Substitutions in a nanobody designed against an ArsR family regulator

The target, an ArsR family transcriptional regulator from Rudaea sp., or possibly one domain of it: MPYRRGRILALLKVSNENGMSGPLLRTTLQGFGYKCDADTFAIDIDWLSRHGLLRSRDVGGIEMTTLTQRGRDVVTGNLEIPGVKLIED

The starting binder, a nanobody of 123 residues: QVQLVESGGGLVQAGGSLRLSCAASGRTSGLYSVGWFRQAPGKERESVAAIRMRKGSTHYADSVKGRFTISRDNSKNTVYLQMNSLKPEDTAVYYCAALAREPVNPKILDAYWGQGTQVTVSS

Computed backbone of the complex, before any changes:
Amino acid sequence: MPYRRGRILALLKVSNENGMSGPLLRTTLQGFGYKCDADTFAIDIDWLSRHGLLRSRDVGGIEMTTLTQRGRDVVTGNLEIPGVKLIED
Amino acid sequence: QVQLVESGGGLVQAGGSLRLSCAASGRTSGLYSVGWFRQAPGKERESVAAIRMRKGSTHYADSVKGRFTISRDNSKNTVYLQMNSLKPEDTAVYYCAALAREPVNPKILDAYWGQGTQVTVSS
């Protein structure tokens, strides 16, 4: 979902340099009304990773996600990619 | 930037009530959504409730529906969580979080977190 992907990148933009754990990221999305089961979340993370917008790595058994420079360019509006939308309306 | 300060936490007996406040300050003109999350010791942080600041629509976790009410003050950047019929399992640090539009590029939503307020429900 393009808006959920945009929210993921926006949340990562304001995280610190170590990024954000997958569980916290998913919980934050759900808390703000982005319905996001584990499979749907994994699909979006994989999509964003394959498009070079974030990196996902395992740190001590926890998925950690960080924004790439290309992902930062998308979330700041300097690059547009089909399949990512930053805000509705 | 937006700063969030939670207040209203404390110790309360089961069946009691508390009202949490989340006061937003700084660049608050772009507030889009405000939510409450909580984290019990040894558990992951979970969502509790959220409100869209302009539309007023609300969302609740199933575990708190009918007991908790999120609301906002129309004249302020303050959001409340009224917690009724409290249970020991509601014991946690409660965090306020906000999504706010960037002033320069309002298509971008930034996330902000408060430092949390402790709620302890004794049996």
């Amino acid at each position: 979902m393009p808006y959920r992907r945009g929210r993921i990148l926006a949340l990562l933009k304001v995280s610190n340099e170590n990024g954000m754990s997958g569980p916290l990221l998913r919980t934050t999305l759900q808390g703000f009304g982005y319905k996001c089961d584990a499979d749907t979340f994994a699909i979006d993370i994989d999509w964003l990773s394959r498009h070079g917008l974030l990196r996902s790595r395992d740190v001590g058994g926890i998925e950690m996600t960080t924004l790439t420079q290309r992902g930062r360019d998308v979330v700041t509006g300097n690059l547009e990619i089909p399949g990512v939308k930053l805000i509705e309306d | 930037q937006v700063q969030l300060v939670e207040s209203g936490g404390g110790l309360v007996q089961a069946g009691g009530s508390l009202r949490l406040s989340c006061a937003a300050s700084g660049r608050t003109s772009g507030l889009y959504s405000v939510g409450w999350f909580r984290q019990a010791p040894g558990k992951e942080r979970e969502s509790v409730a959220a409100i869209r600041m302009r539309k007023g629509s609300t969302h609740y976790a199933d575990s708190v529906k009918g007991r908790f009410t999120i609301s906002r003050d129309n004249s302020k950047n303050t959001v409340y969580l009224q917690m009724n019929s409290l249970k020991p399992e509601d014991t946690a640090v409660y965090y306020c979080a906000a999504l706010a539009r960037e002033p320069v590029n309002p298509k971008i939503l930034d996330a902000y977190w408060g430092q949390g307020t402790q709620v302890t429900v004794s049996s």

Both chains are numbered sequentially, without an antibody numbering scheme. All structures and outcomes here are computed predictions, and none comes from a binding experiment.

The site is largely helical. Target Phe32 lies against binder Ser33 of CDR1, Ala97 and Leu99 of CDR3, and the framework's Phe37. Binder framework residues Phe37, Arg45 and Trp113 cover the stretch holding target Leu24, Thr27, Thr28 and Gly31. Further along CDR3, Glu102 and Asp110 form salt bridges with target Lys13, while neighbouring residues reach target Arg7, Val14, Val75, Thr76 and Ile87.

Each design is made from the best one so far, which I call the reference, and compared with it. Substitutions are always in the binder.

The first design changes glutamate 102 to aspartate, and predicted binding is unchanged. The shorter acid still forms the salt bridge with target Lys13, so either length seems able to reach the lysine. The starting nanobody remains the reference.

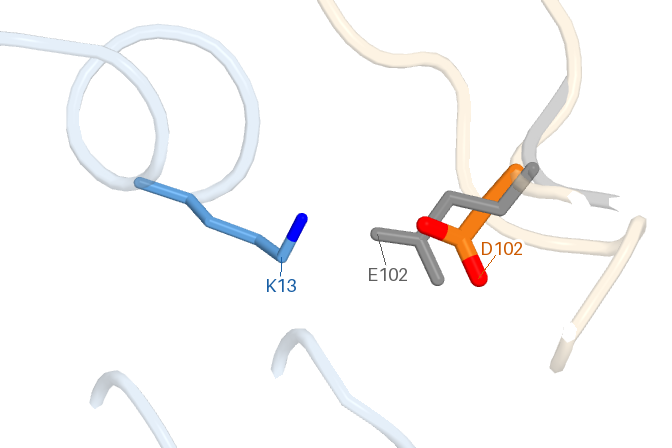
Glutamate 102 to aspartate beside target Lys13, with the old side chain gray, the new one orange and target residues blue. In every panel, a dashed line is a polar contact in that particular model; the text goes by what most predictions agree on, which may be fewer bonds.

Changing alanine 97 to isoleucine, leucine 99 to tyrosine and lysine 107 to phenylalanine gives a design that ranks worse. In the reference, the first two sit against target Phe32 and the third against target Ile87. The variant has no reliable placement, so its contacts cannot be read. Crowding around the Phe32 ring is plausible, but no single substitution can be blamed.

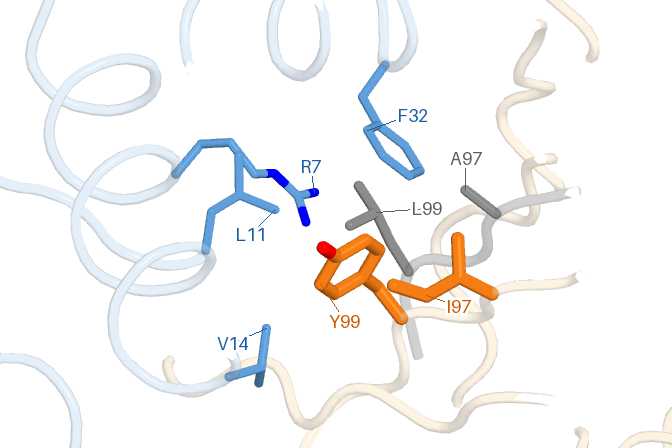
Leucine 99 to tyrosine and alanine 97 to isoleucine, with target Arg7, Leu11, Val14 and Phe32.

Alanine 100 to histidine leaves predicted affinity about the same. Neither side chain keeps in touch with the target, which probably explains the tolerance. Next door, binder Arg101 gains a salt bridge with target Asp89, without a clear benefit, and the histidine is not kept.

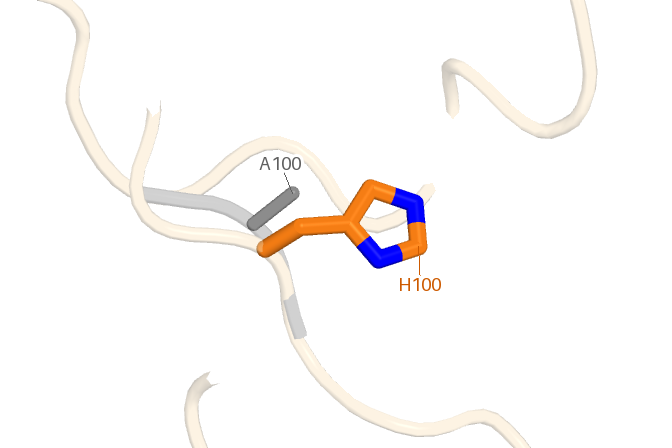
Alanine 100 to histidine, with no target residue near enough to draw.

With asparagine 105 to serine, lysine 107 to tryptophan and leucine 109 to tyrosine, the modelled interface deteriorates. Originally Asn105 hydrogen bonds to the backbone of target Thr76, Lys107 rests against target Ile87, and Leu109 touches both Ile87 and Arg7. The variant's position is too uncertain to show what becomes of those contacts. The new rings may be too bulky for this part of CDR3.

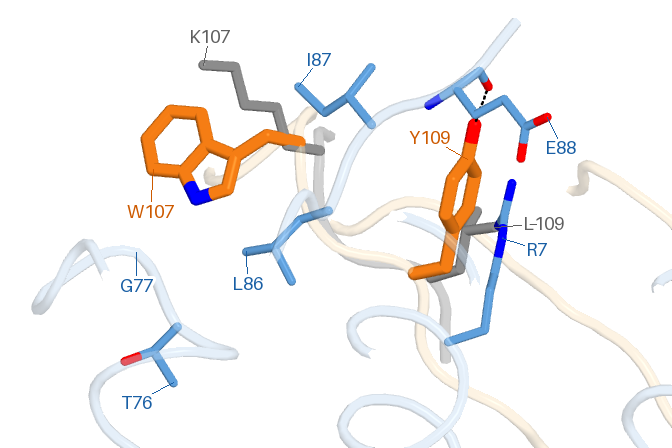
Leucine 109 to tyrosine and lysine 107 to tryptophan, near target Arg7, Thr76, Leu86 and Ile87.

Asparagine 105 to histidine, on its own, has no clear predicted effect. The hydrogen bond to the backbone of target Thr76 gives way to a glancing contact with that residue. Losing it costs so little that the bond is probably dispensable. The reference stays.

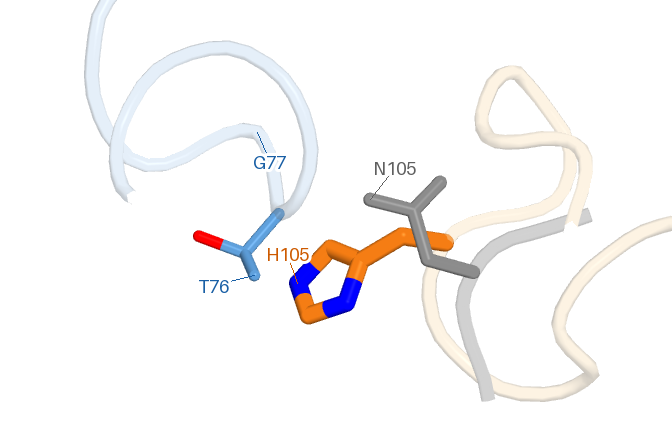
Asparagine 105 to histidine beside target Thr76 and Gly77.

The next design combines glycine 35 to glutamate, leucine 99 to tryptophan and leucine 109 to valine, and predicted binding is reduced. In the reference, Gly35 of CDR1 grazes target Phe32, Leu99 lies against it, and Leu109 meets target Arg7 and Ile87. No dependable complex emerges. A charge and a large ring beside Phe32 could both be awkward, while the shorter valine might lose contact.

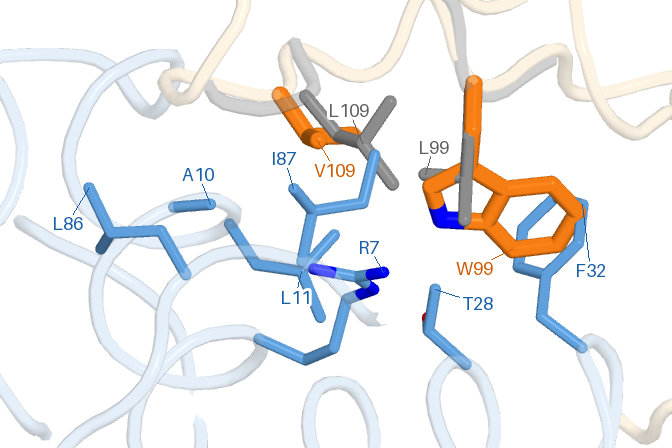
Leucine 99 to tryptophan and leucine 109 to valine, laid onto the earlier design's pose, near target Arg7, Leu11, Phe32 and Ile87.

For isoleucine 108 to alanine, the ranking hardly moves. The isoleucine touches target Lys13, Val75 and Thr76, whereas alanine only brushes Val75, and binder Lys107 also loses its contact with target Ile87. This edge of the interface apparently contributes less than its contacts suggest. The reference keeps Ile108.

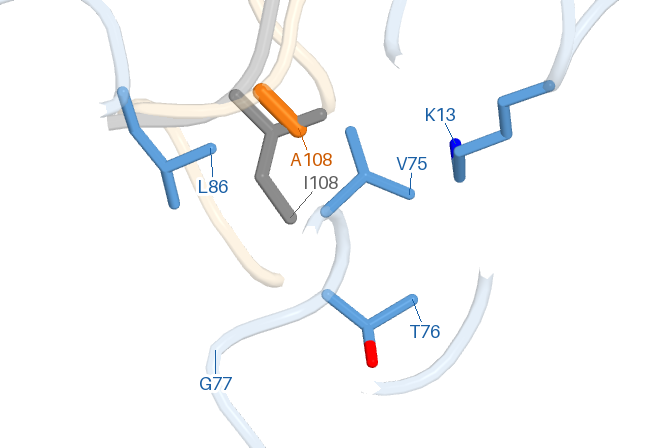
Isoleucine 108 to alanine, with target Lys13, Val75, Thr76 and Leu86.

Histidine 59 to arginine has a positive predicted effect. This CDR2 histidine only skims target Gln30 and Gly31 at the end of a helix, while the longer arginine lies against Gly33 in the following loop. Glycine leaves the backbone exposed, which may suit a long, flexible partner. Binder Ala111 also gains contact with target Leu11, so the benefit need not be entirely local. This design becomes the reference.

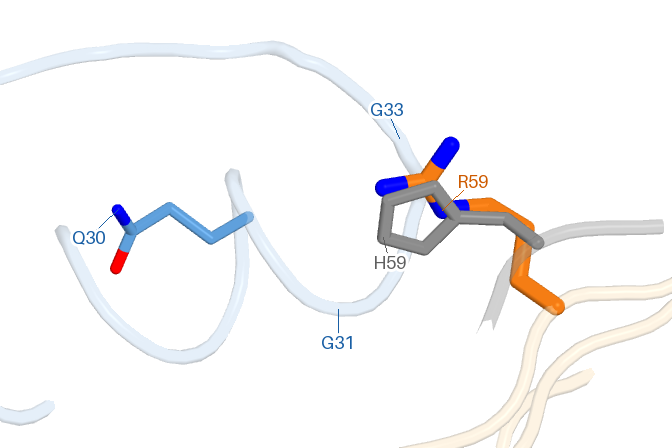
Histidine 59 to arginine beside target Gln30, Gly31 and Gly33.

Alanine 50 to glutamate, lysine 107 to tyrosine and alanine 111 to phenylalanine together leave predicted binding unchanged. Position 50 in CDR2 goes from a faint touch on target Gly31 to contact with Phe32, and Tyr107 meets target Ile87 as the lysine does. Phe111 extends beyond target Leu11 to Val14, Thr28 and Phe32, showing room for a larger hydrophobic group. The cost of putting an acid against Phe32 might cancel a gain there, but the effects cannot be separated. None is carried forward.

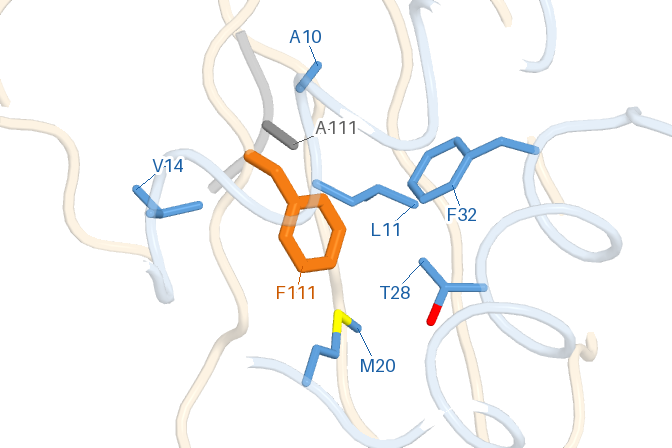
Alanine 111 to phenylalanine among target Leu11, Val14, Met20, Thr28 and Phe32.

Predicted affinity is lower with alanine 50 to asparagine, alanine 97 to serine and alanine 111 to valine. Asn50 adds a hydrogen bond to the backbone of target Gly31 and lies against Gly31 and Phe32. Ser97 keeps the alanine's contact with Phe32, and Val111 still reaches only target Leu11. These contacts do not explain the decline, although burying polar groups beside an aromatic ring could be costly.

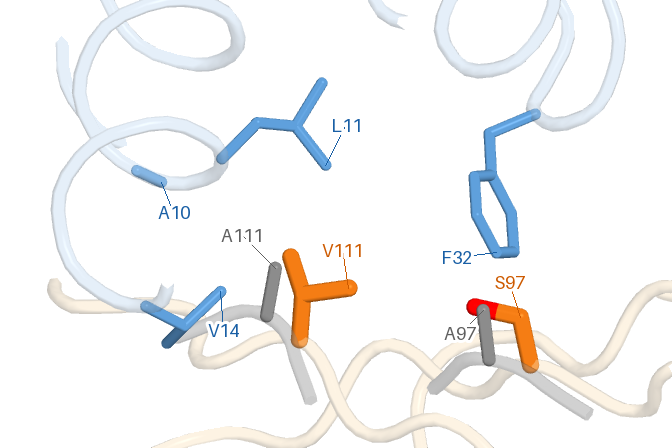
Alanine 111 to valine and alanine 97 to serine, with target Ala10, Leu11, Val14 and Phe32.

Glutamate 102 to aspartate, now made alongside Arg59, ranks level with the reference. The salt bridge to target Lys13 survives again. Other contacts shift with no net effect: binder Arg45, for example, gains a backbone hydrogen bond with target Thr27, while binder Ala111 loses target Leu11. Glu102 stays.

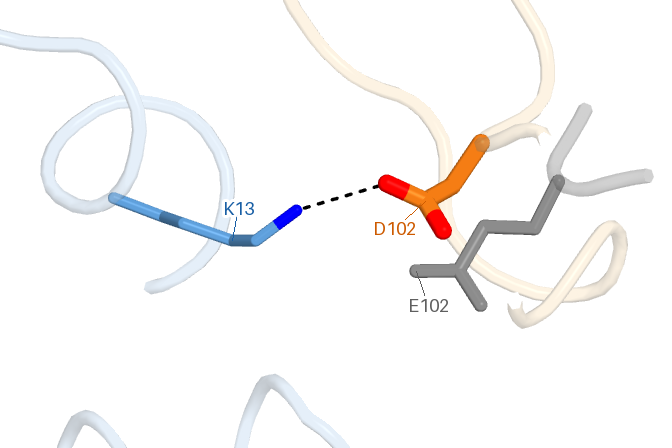
Glutamate 102 to aspartate in the Arg59 background, next to target Lys13.

When arginine 59 to glutamine is combined with aspartate 110 to tyrosine and tyrosine 112 to leucine, the modelled interface improves. Where the arginine rests against target Gly33, glutamine hydrogen bonds to the backbone of target Gln30, Gly31 and Gly33. Its amide can both donate and accept, a good match for the exposed backbone at a helix end. Tyr110 trades the salt bridge with target Lys13 for packing against that residue. Leu112 lightly touches target Val14, where the tyrosine has no lasting contact, and binder Tyr32 picks up target Ile87. The credit cannot be divided, and all three substitutions enter the reference.

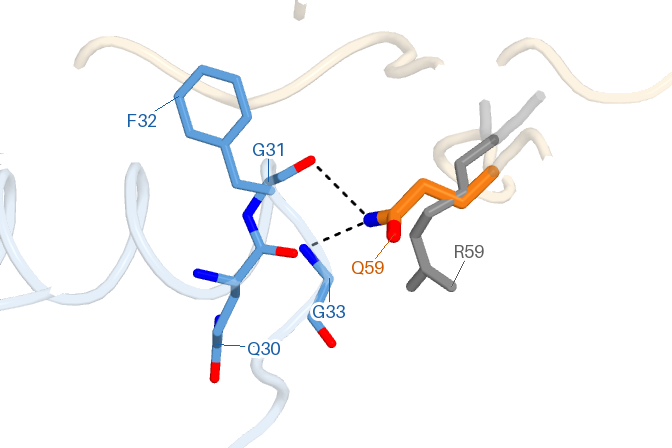
Arginine 59 to glutamine, with target Gln30, Gly31, Phe32 and Gly33.

Tyrosine 110 to methionine reduces predicted binding. The ring lies against target Lys13, but methionine finds no lasting partner. Contacts also rearrange farther away. Binder Ser33 swaps packing against target Phe32 for a hydrogen bond to its backbone, binder Tyr32 loses target Ile87, and binder Gln59 loses its bond to target Gln30. New contacts from binder Ala50 and Arg52 evidently do not compensate. Position 110 seems to benefit from engaging the target, as both tyrosine and aspartate do, and Tyr110 stays.

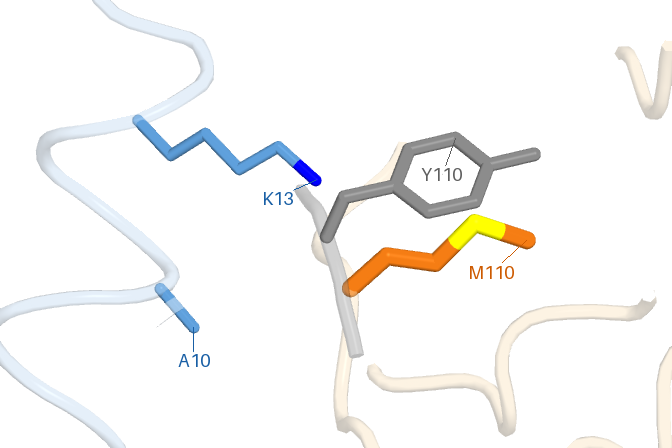
Tyrosine 110 to methionine near target Ala10 and Lys13.

The predicted effect of glycine 35 to glutamine is strongly negative. Glycine sits just within reach of target Phe32, and with glutamine the nanobody has no trustworthy placement. The likeliest reading is that there is little room for a long polar side chain here, which also fits the earlier design containing Glu35.

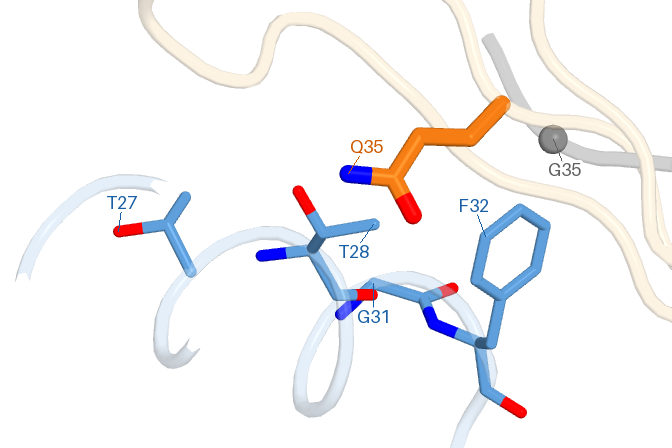
Glycine 35 to glutamine, with target Thr27, Thr28, Gly31 and Phe32.

A design carrying serine 33 to leucine, valine 34 to tyrosine and arginine 101 to phenylalanine ranks far worse. In the reference, binder Ser33 lies against target Phe32, binder Val34 grazes it, and binder Arg101 forms a salt bridge with target Asp89. The variant cannot be placed with confidence. Added bulk in CDR1 and removal of the positive charge are both possible causes.

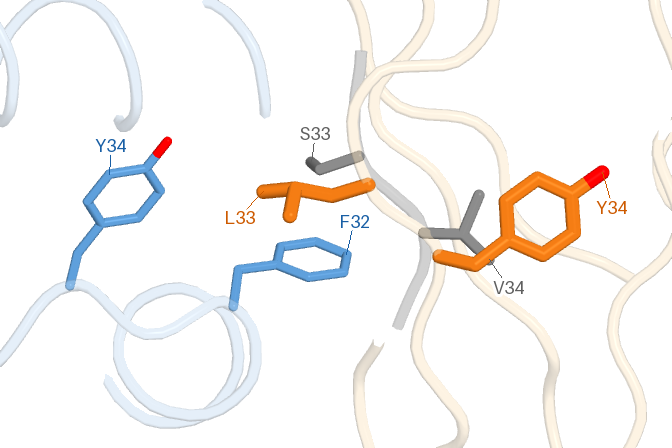
Serine 33 to leucine and valine 34 to tyrosine, beside target Phe32 and Tyr34.

Glutamine 59 to histidine restores the starting residue, and predicted affinity is lower. In this background histidine hydrogen bonds to the backbone of target Gly31 and Gly33 and lies against Gly31, Phe32 and Gly33, but it lacks the bond to Gln30. A rigid ring may follow this backbone less well than a flexible side chain, consistent with arginine also outranking histidine. As a single substitution, this supports keeping Gln59.

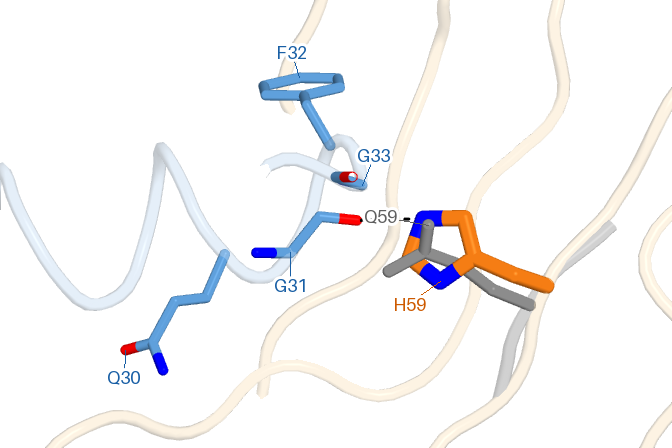
Glutamine 59 to histidine, with target Gln30, Gly31, Phe32 and Gly33.

With alanine 97 to tyrosine, the modelled interface deteriorates sharply. The alanine's methyl group already meets target Phe32, and the tyrosine variant yields no credible complex, probably because its ring does not fit. The designs containing isoleucine or serine here also rank worse, though each has other substitutions. Alanine seems to offer a suitable mix of small size and nonpolar character.

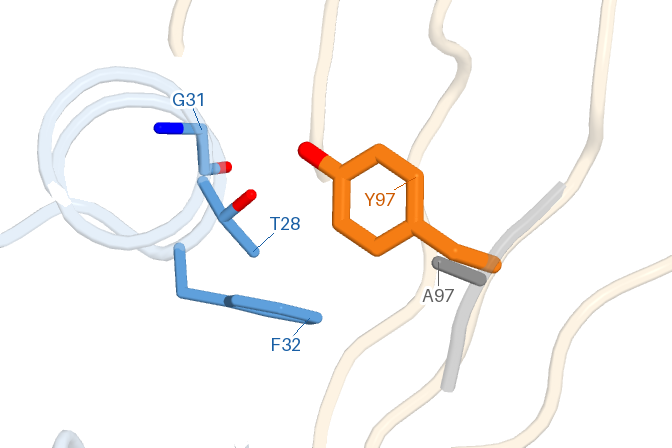
Alanine 97 to tyrosine, near target Thr28, Gly31 and Phe32.

Alanine 111 to leucine greatly improves predicted binding. Alanine touches only target Leu11, whereas leucine spans Leu11, Thr28 and Phe32, and binder Ile108 gains contact with target Lys13. Leucine appears to fill a largely hydrophobic hollow between target helices. Valine falls short of Thr28 and Phe32. Phenylalanine reaches them without a net gain, but it may be too large or be masked by the substitutions made with it. Leu111 is kept.

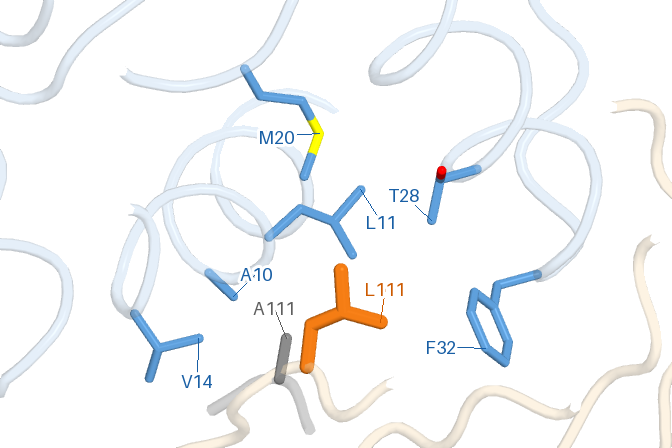
Alanine 111 to leucine among target Leu11, Val14, Met20, Thr28 and Phe32.

That design is the best overall. It carries Gln59, Tyr110, Leu111 and Leu112, and it ranks far better than the start, with a moderately confident predicted interface.

Its sequence: QVQLVESGGGLVQAGGSLRLSCAASGRTSGLYSVGWFRQAPGKERESVAAIRMRKGSTQYADSVKGRFTISRDNSKNTVYLQMNSLKPEDTAVYYCAALAREPVNPKILYLLWGQGTQVTVSS

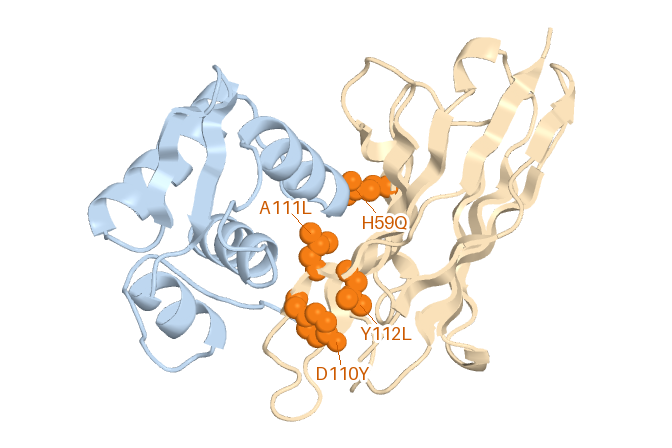
The whole final complex, with the target pale blue, the binder pale orange and the side chains that differ from the start as orange spheres.

The predictions favor a binder that fits closely around target Phe32 and fills the space beside target Leu11 and Thr28. That means leucine at binder position 111, with small residues at 33, 35 and 97 and the existing Leu99, Phe37, Arg45 and Trp113 around them. At binder position 59 they favor a flexible polar side chain, such as glutamine, that can meet the target backbone from Gln30 to Gly33.

At position 110, tyrosine, which lies against target Val14 in the final model, is preferred to methionine. Either acid at 102 pairs with target Lys13. Binder Arg52, Arg54 and Arg101 form salt bridges with target Asp89 in the final model, though their individual value is untested. Positions 100, 105 and 108 tolerate the single substitutions tried. The clearest things to avoid, according to the predictions, are a long polar side chain at 35 and a large ring at 97, both right beside target Phe32.